Client: One arginine stands out on this target: a positive charge on a strand, among mostly greasy neighbours. The target is the phage neck terminator protein from Sodalis, and I have a 74-residue minibinder against it.
Target sequence: MMQVTLTLDDILDVLQAFLVGNIGIGEVWSSQVNRVPMPHGDVAIMTPLFFKRLGTTWATNQDTGNTDSSTVTKHVLRTLDVQIDLYGRHAAENAVMLETLFRDGYAVDAIHALHPAITPLYASDVHQNVFNTDAHQYLERYIVTLTMQTQIDIIIPQAFFDWAAVSPYQADQETLA
Starting binder sequence: SEELMEQFVDLVEEVGFVGDSERVEEMIRRLIRKFPNPGVYQLIAELLEISDSPMAREVKRRLEEIVEEERRNQ

In silico complex, binder last:
């Protein structure tokens, strides 16, 4: 069976754990949740933005001597940008802490302890924004965009390629290198 | 081949991170058109199955229709 070792949900779960456990924000939501409730305290909202290829992908083979259990793994390095919107009484303090710690080796160690395939790279400067809400005339928002490297492995059973190679009408089809 | 794997990696990214169903269908059509073998169909089906988004489920439901449309147009 084909496997993908790191999903967007995995990445957002790791960020949520970091924001709650290491920054101390009481409530963290993904902006992709339908109808986000109005926050009552310190809140962070995560919005994934850009997913960019960092360079050449590469492959390795896991040869067990049996095509039913042998695999090819494609290794993929990407960056992901996630916008963090911070609200609440301590939003400015939380934003500065997030900016500071995410740029530091502290975040590298903390996030690697949660998932080894995710590496913090950079945090943007803190930006302040004020907007109107349905329930409030003006609400202050602090924004920090986090950039991290991700390694995504795609594990494909060799049997998928062996089937293609033995088909009579597809004998001259190119297979995975 | 390397081209198949590169295009499949692009599809994995679109299905898992970007989530645009029209783009996913176009990429599937391109893959099937360029690599018309059962192994490629199986890879696409498995990708859509392991992805648990409404977009992936809809594309999975339509996958047989998409393949037949591409073969008719070839």
């Amino acid at each position: 069976m084909m496997q993908v070792t790191l999903t967007l949900d995995d990445i957002l779960d790791v960020l949520q754990a970091f924001l709650v456990g290491n920054i101390g924000i009481g409530e963290v939501w993904s902006s992709q949740v339908n109808r986000v409730p109005m926050p009552h305290g310190d809140v962070a909202i995560m919005t994934p933005l850009f997913f960019k290829r960092l360079g050449t992908t590469w492959a390795t083979n896991q040869d067990t001597g049996n095509t039913d259990s042998s695999t090819v793994t494609k290794h993929v390095l990407r960056t992901l940008d996630v916008q963090i919107d911070l609200y609440g009484r301590h939003a400015a303090e939380n934003a500065v802490m997030l900016e500071t710690l995410f740029r530091d080796g502290y975040a590298v160690d903390a996030i690697h302890a949660l998932h080894p395939a995710i590496t913090p790279l950079y945090a943007s400067d803190v930006h302040q924004n004020v907007f109107n809400t349905d329930a409030h005339q003006y609400l202050e928002r602090y924004i920090v965009t986090l950039t991290m490297q991700t390694q995504i492995d795609i594990i494909i059973p060799q049997a998928f390629f062996d089937w293609a190679a033995v088909s009579p009408y597809q004998a001259d089809q190119e297979t995975l290198a | 081949s390397e081209e198949l794997m590169e295009q499949f990696v692009d599809l994995v990214e679109e299905v898992g991170f970007v989530g645009d169903s029209e783009r996913v269908e176009e990429m599937i059509r391109r893959l099937i058109r360029k690599f018309p073998n059962p192994g490629v169909y199986q890879l696409i089906a498995e990708l859509l199955e392991i992805s648990d988004s409404p977009m992936a489920r809809e594309v999975k439901r339509r996958l047989e229709e998409i393949v037949e449309e591409e073969r008719r147009n070839q």

Consultant: That arginine is the target's R78. Near it lie strand residues such as F51, V76 and I154, then a helical patch with F160, F161 and W163, and the loop at the chain's start, M1 and M2. Your binder meets this surface with helices 1 and 3. Structures and outcomes alike are computed from the modelled interface, not measured, so whether any version really binds is unknown. Every change is in the binder. Each candidate is compared with the reference, the best design so far, and replaces it only if predicted to be better.

Client: Tighter or looser binding after F8->Y on helix 1 together with L43->M on helix 3?

Consultant: Looser, by prediction. In the reference, F8 rests on the target's M2 and I156, and L43 on its I156 and F160. The model finds no trustworthy placement for this candidate, so its new contacts can't be read. Nothing here says which change costs more. The reference stays.

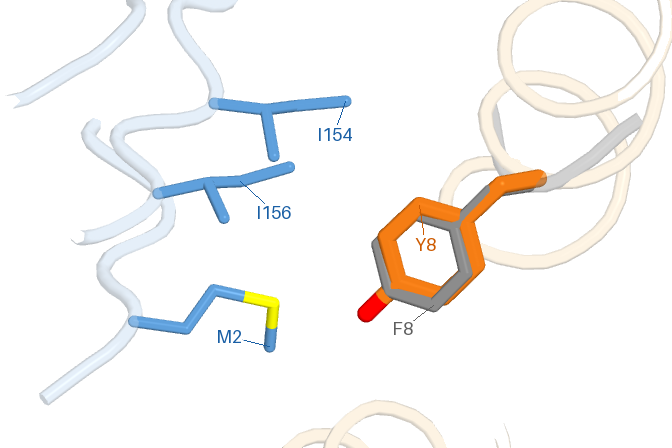
F8->Y in the binder, old side chain gray and new one orange, laid onto the earlier pose beside the target's M2, I154 and I156 in blue. Each close-up shows one of several predicted models, with close polar atoms joined by dashes; the text follows the consensus of the predictions, so the two can differ.

Client: Hypothetically, would M5->Y on helix 1 with E46->F on helix 3 make this binder worse or better?

Consultant: Much worse, the model predicts. M5 lies against the target's K74, I156 and F161. The side chain of E46 hydrogen-bonds to the backbone of the target's M2 and also touches F160. Phenylalanine can't make that hydrogen bond, which may be part of the cost, but the pose is again unreliable and the two changes can't be separated. The reference stays.

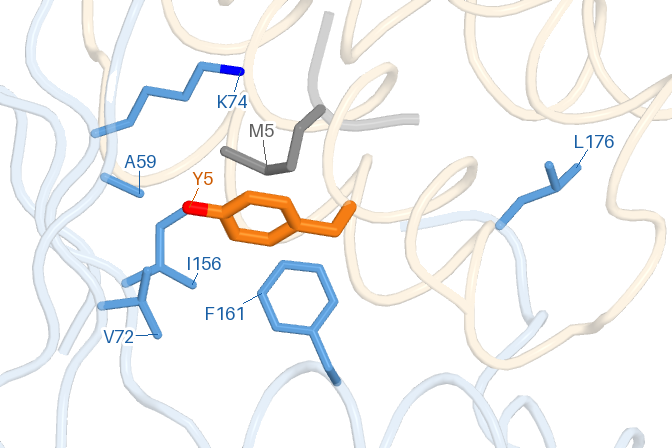
M5->Y in the binder, near the target's K74, I156 and F161.

Client: Does a triple change, E2->G and F17->L on helix 1 plus L47->F on helix 3, leave binding unchanged?

Consultant: No, predicted binding goes down. E2 has no steady target contact. F17 reaches the target's T7, L8, I11, F51 and I152, while L47 touches M2. Leucine is smaller than phenylalanine, so it probably fills that five-residue pocket less well. That is an inference, since the new pose isn't dependable. The reference stays.

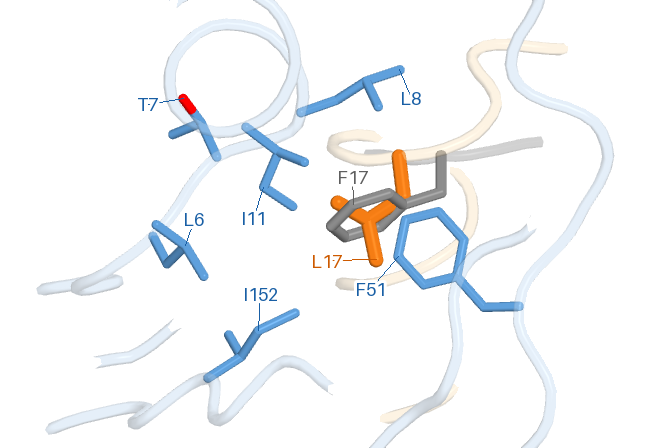
F17->L in the binder, among the target's T7, L8, I11, F51 and I152.

Client: What about G16->L on helix 1, with L43->M again? Tighter or looser?

Consultant: Tighter, by prediction. G16 only grazes the target's L8, whereas L16 settles on V4. M43 keeps the old contacts with I156 and F160. The likely reason is that leucine offers a greasy side chain where glycine has none, though the pair was scored together. Both changes carry forward into the new reference.

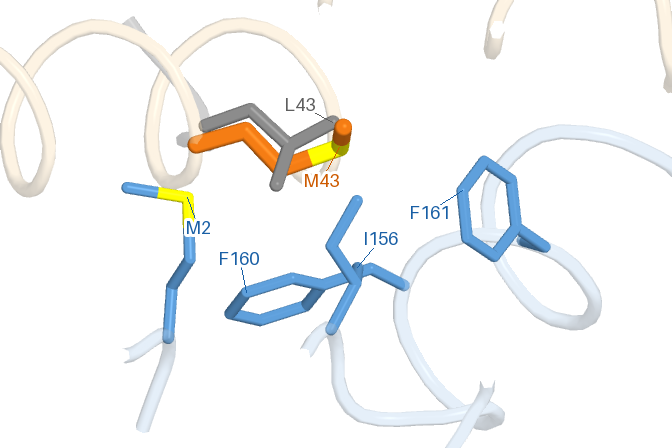
L43->M in the binder, facing the target's M2, I156 and F160.

Client: From there, would L4->I with F8->Y, both on helix 1, make it worse or better?

Consultant: Neither; the prediction is about level. L4 touches the target's F161, and I4 adds F160 and A164. Y8 keeps M2 but swaps I156 for F160. Elsewhere, M5 loses I156 and E13 loses its packing on R78, while V40 gains F160. Gains and losses seem to offset one another. The reference stays.

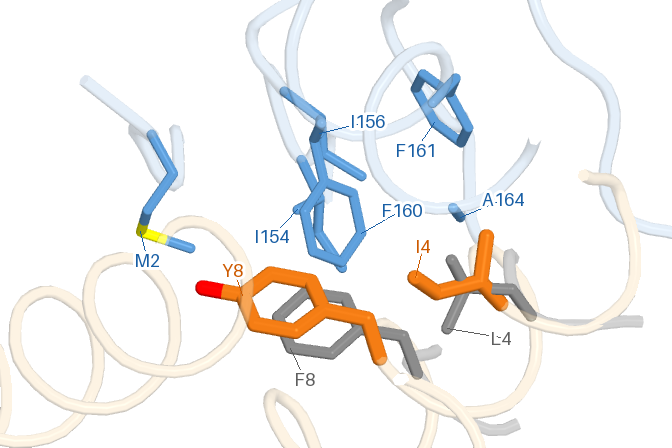
L4->I and F8->Y in the binder, with the target's M2, I156, F160 and F161.

Client: Does E46->W on helix 3, with E68->R on helix 4, leave binding unchanged?

Consultant: No, predicted binding drops sharply. Residue 68 has no steady target contact before or after, so suspicion falls on position 46, without proof. E46 packs on the target's M1, M2 and F160 and hydrogen-bonds to M2's backbone. W46 keeps M1 and F160 but loses M2 and that bond, which probably hurts. The reference stays.

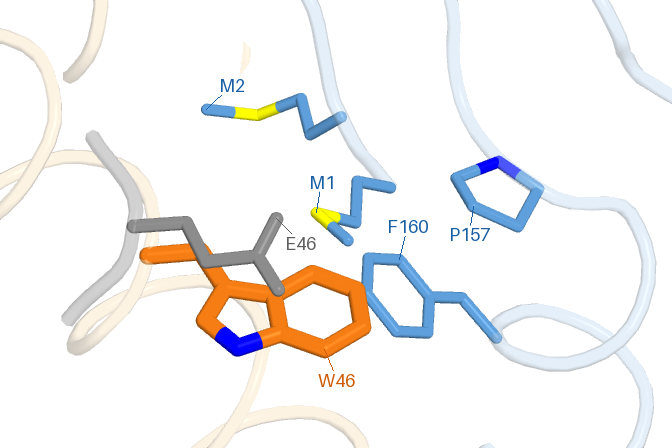
E46->W in the binder, beside the target's M1, M2 and F160.

Client: Tighter or looser after N37->D, in the loop before helix 3, and Q42->S on that helix?

Consultant: Looser, the model expects. The side chain of N37 hydrogen-bonds to the backbone of the target's A164; D37 loses that and leans on W163 instead. Q42 packs on F160, but the shorter S42 has no steady contact. Either loss could matter, and the pair doesn't say which. The reference stays.

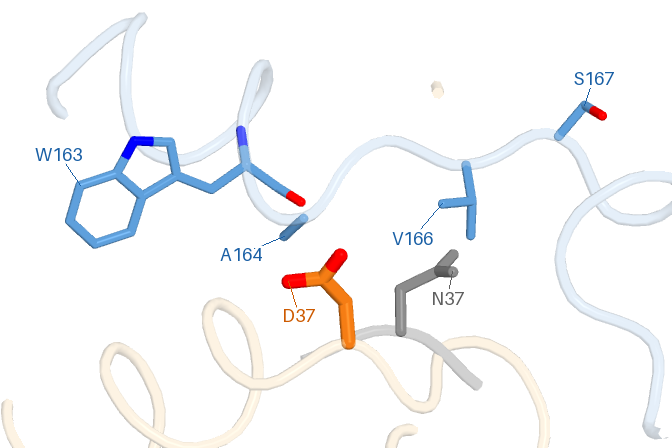
N37->D in the binder, near the target's W163 and A164.

Client: Would E46->R with I50->M, both on helix 3, make it worse or better?

Consultant: Worse, by prediction. R46 merely brushes the target's M1 and F160, and the hydrogen bond to M2's backbone is gone. M50 keeps M2 and V4 but drops Q3. M5 also loses K74 and I156. The thinner contact fits the result, without singling out either change. The reference stays.

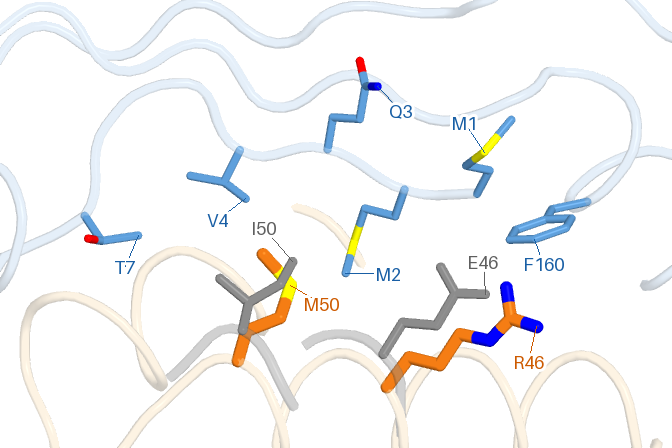
E46->R and I50->M in the binder, around the target's M1, M2, V4 and F160.

Client: Does L4->G on helix 1, combined with M43->L and E46->F on helix 3, leave binding unchanged?

Consultant: No, binding is predicted to fall a long way. L4 covers the target's F161, M43 covers I156 and F160, and E46 holds M2. The candidate has no reliable pose, so the replacements can't be traced. Glycine has no side chain to cover F161, a plausible share of the loss. The reference stays.

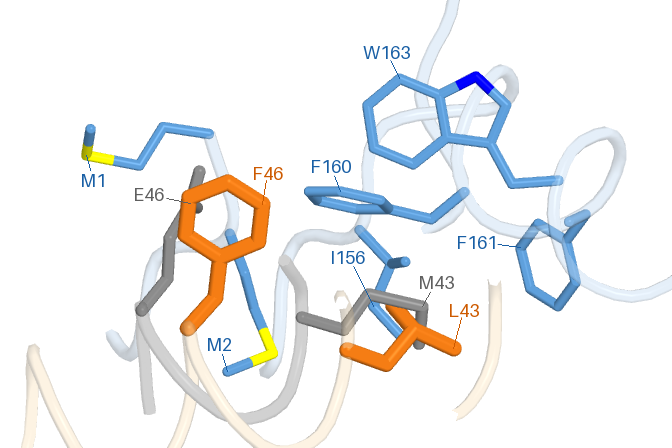
M43->L and E46->F in the binder, facing the target's M1, M2, I156 and F160.

Client: Tighter or looser with E13->L on helix 1, E46->R on helix 3 and D52->G in a loop?

Consultant: Tighter, by prediction. E13 forms a salt bridge with the target's R78; L13 gives that up and packs on F51 and V76. R46 keeps only M1, and residue 52 touches nothing steadily either way. The binder also shifts, bringing L4 and F8 onto F160. A greasy side chain plausibly suits F51 and V76 better than a charge does, but the three changes share the credit. All three carry forward.

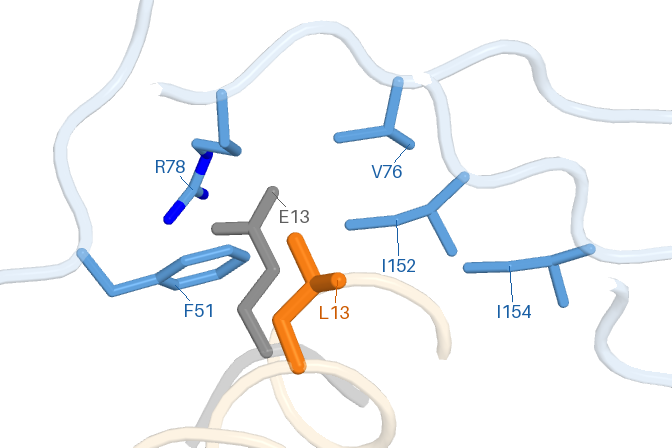
E13->L in the binder, near the target's F51, V76 and R78.

Client: Now V9->E on helix 1 with R46->Q on helix 3. Worse or better?

Consultant: Worse, the model predicts. V9 packs on the target's K74 and I154. E9 loses both, though it gains a salt bridge with R78 and touches T57 and V76. Q46 even regains the hydrogen bond to M2's backbone. These gains evidently don't pay for the losses, which include L4 and F8 leaving F160 as the pose shifts. The reference stays.

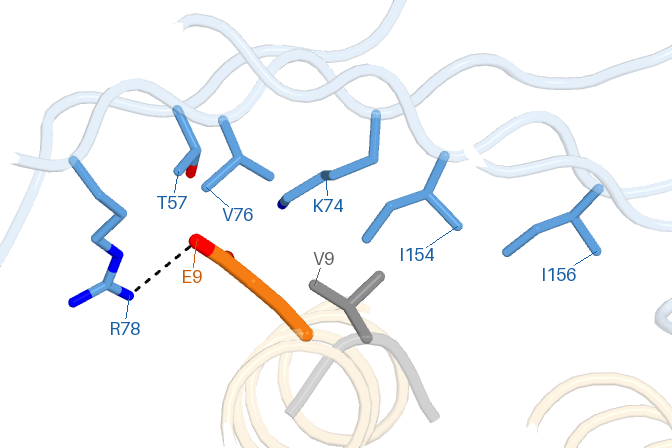
V9->E in the binder, with the target's T57, K74, R78 and I154.

Client: Does L13->K on helix 1 with M43->Q on helix 3 leave binding unchanged?

Consultant: No, predicted binding goes down steeply. K13 keeps the target's V76 but loses F51, and a positive charge near R78 is probably unwelcome. Q43 leaves P157, though it gains M1 and a hydrogen bond to M2's backbone. F17 also lets go of T7 and L8 as the pose shifts. The reference stays.

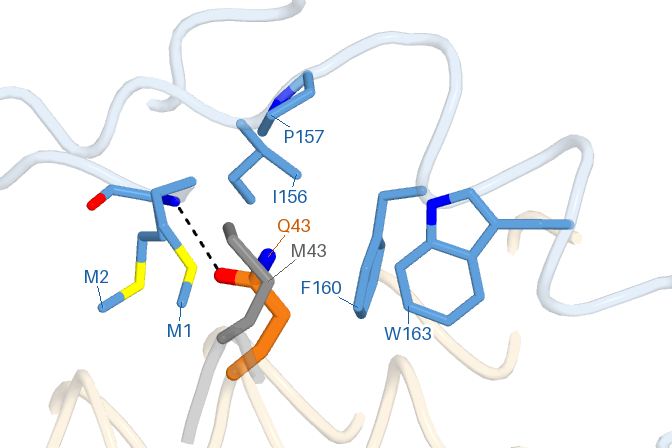
M43->Q in the binder, among the target's M1, M2, P157 and F160.

Client: Tighter or looser after L4->G on helix 1 and R46->I on helix 3?

Consultant: Looser, by prediction. L4 packs on the target's F160 and A164, while G4 only skims F161. I46 stays on M1, much as R46 did. The missing side chain at position 4 is the likelier cause, though N37 also loses its hydrogen bond to W163's backbone. The reference stays.

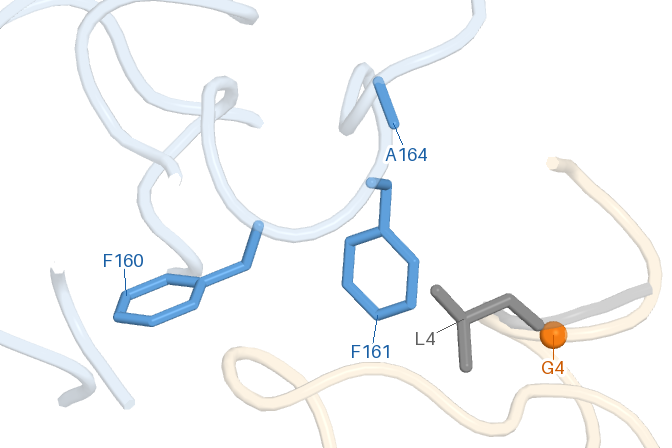
L4->G in the binder, opposite the target's F160, F161 and A164.

Client: Would E6->Y and V12->F, both on helix 1, make it worse or better?

Consultant: Far worse, in the model's estimate. E6 forms a salt bridge with the target's K74, which a neutral tyrosine can't replace. V12 packs on I154, and phenylalanine is bulkier. Either could contribute, but without a dependable pose the contacts don't settle it. The reference stays.

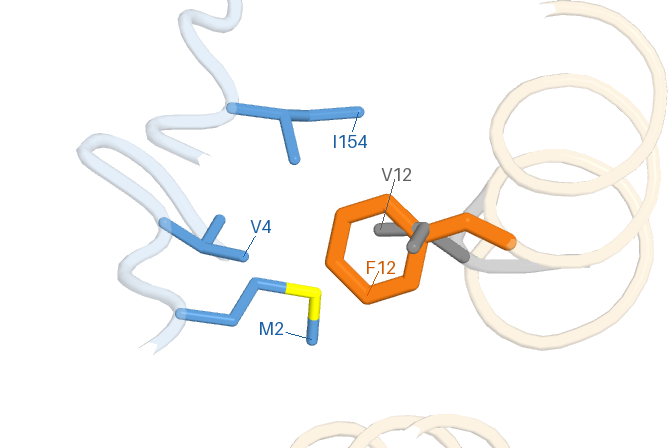
V12->F in the binder, near the target's M2, V4 and I154.

Client: Does L13->E on helix 1, with N37->H in the loop and R46->F on helix 3, leave binding unchanged?

Consultant: No, binding is predicted to go down heavily. E13 regains the salt bridge with the target's R78 but gives up F51 and V76. H37 keeps W163 without the hydrogen bond to its backbone, and F46 trades M1 for M2. L4, F8 and V40 all leave F160 as the pose shifts, which fits a large loss, whichever change drives it. The reference stays.

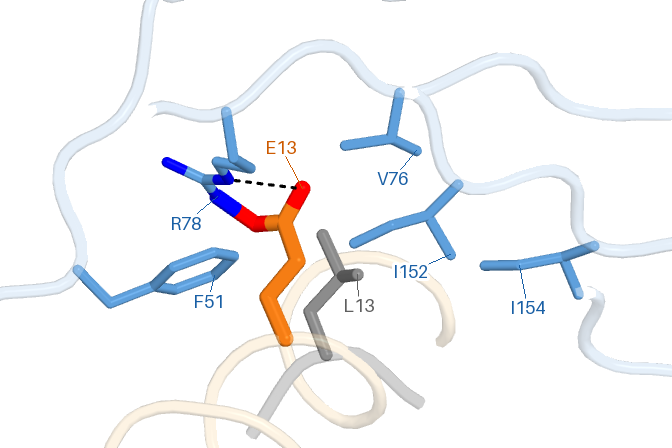
L13->E in the binder, beside the target's F51, V76 and R78.

Client: And V40->M with R46->F, both on helix 3: tighter or looser?

Consultant: Tighter, by prediction. M40 stays on the target's F160, as V40 did. F46 keeps M1 and adds M2, and V12 gains M2 as well. Phenylalanine probably suits these two methionines better than a charged arginine, but the pair was judged together. Both changes carry forward.

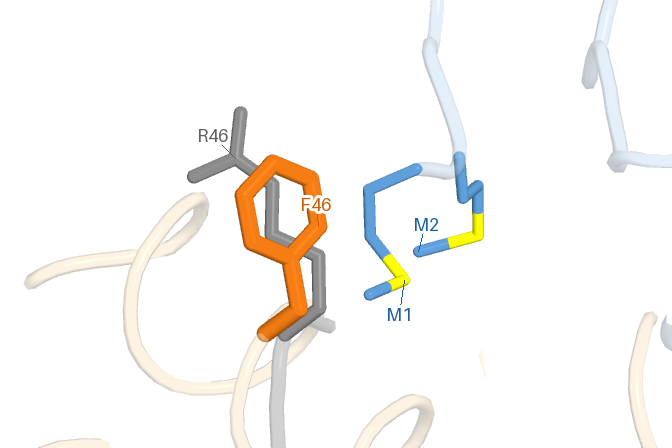
R46->F in the binder, against the target's M1 and M2.

Client: So which design stands at the end?

Consultant: This last one is the best overall, and it is predicted to be far better than the start. Relative to the start, it carries E13->L, G16->L, V40->M, L43->M, E46->F and D52->G.
Final binder sequence: SEELMEQFVDLVLEVLFVGDSERVEEMIRRLIRKFPNPGMYQMIAFLLEISGSPMAREVKRRLEEIVEEERRNQ

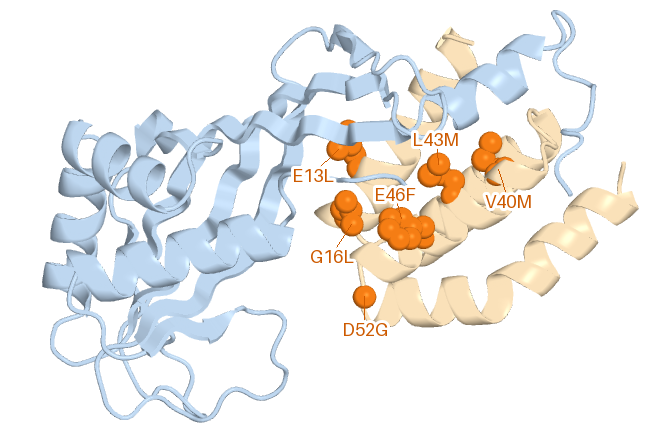
The whole final complex, target pale blue and binder pale orange, with the side chains that differ from the start as orange spheres.

Client: What does this target want from a binder?

Consultant: Above all, the predictions favor a greasy helix 1. Positions 4, 5, 8, 9, 12, 13 and 17 cover the target's strands and its F160 and F161. Leucine at 13 is favored over the salt bridge to R78: glutamate and lysine there both appear in heavily losing groups. Position 4 wants a real side chain, since glycine appears only in losing groups, while isoleucine, paired with tyrosine at 8, comes out level. At 9, the glutamate candidate loses despite its new salt bridge. Leucine at 16 is favored too, over V4.

On helix 3, methionines at 40 and 43 suit F160. Position 46 depends on its surroundings: glutamate, arginine and phenylalanine each serve in a reference, yet arginine and phenylalanine also appear in losing groups. Tryptophan there looks risky. In the loop, asparagine at 37 is worth keeping, as aspartate and histidine both come with losses.

The predictions advise against putting charge where the target is greasy, trimming side chains that cover its aromatics, or placing a positive charge near R78. Most of these changes were tested in groups, so treat each position's lesson as a lead, not a proof.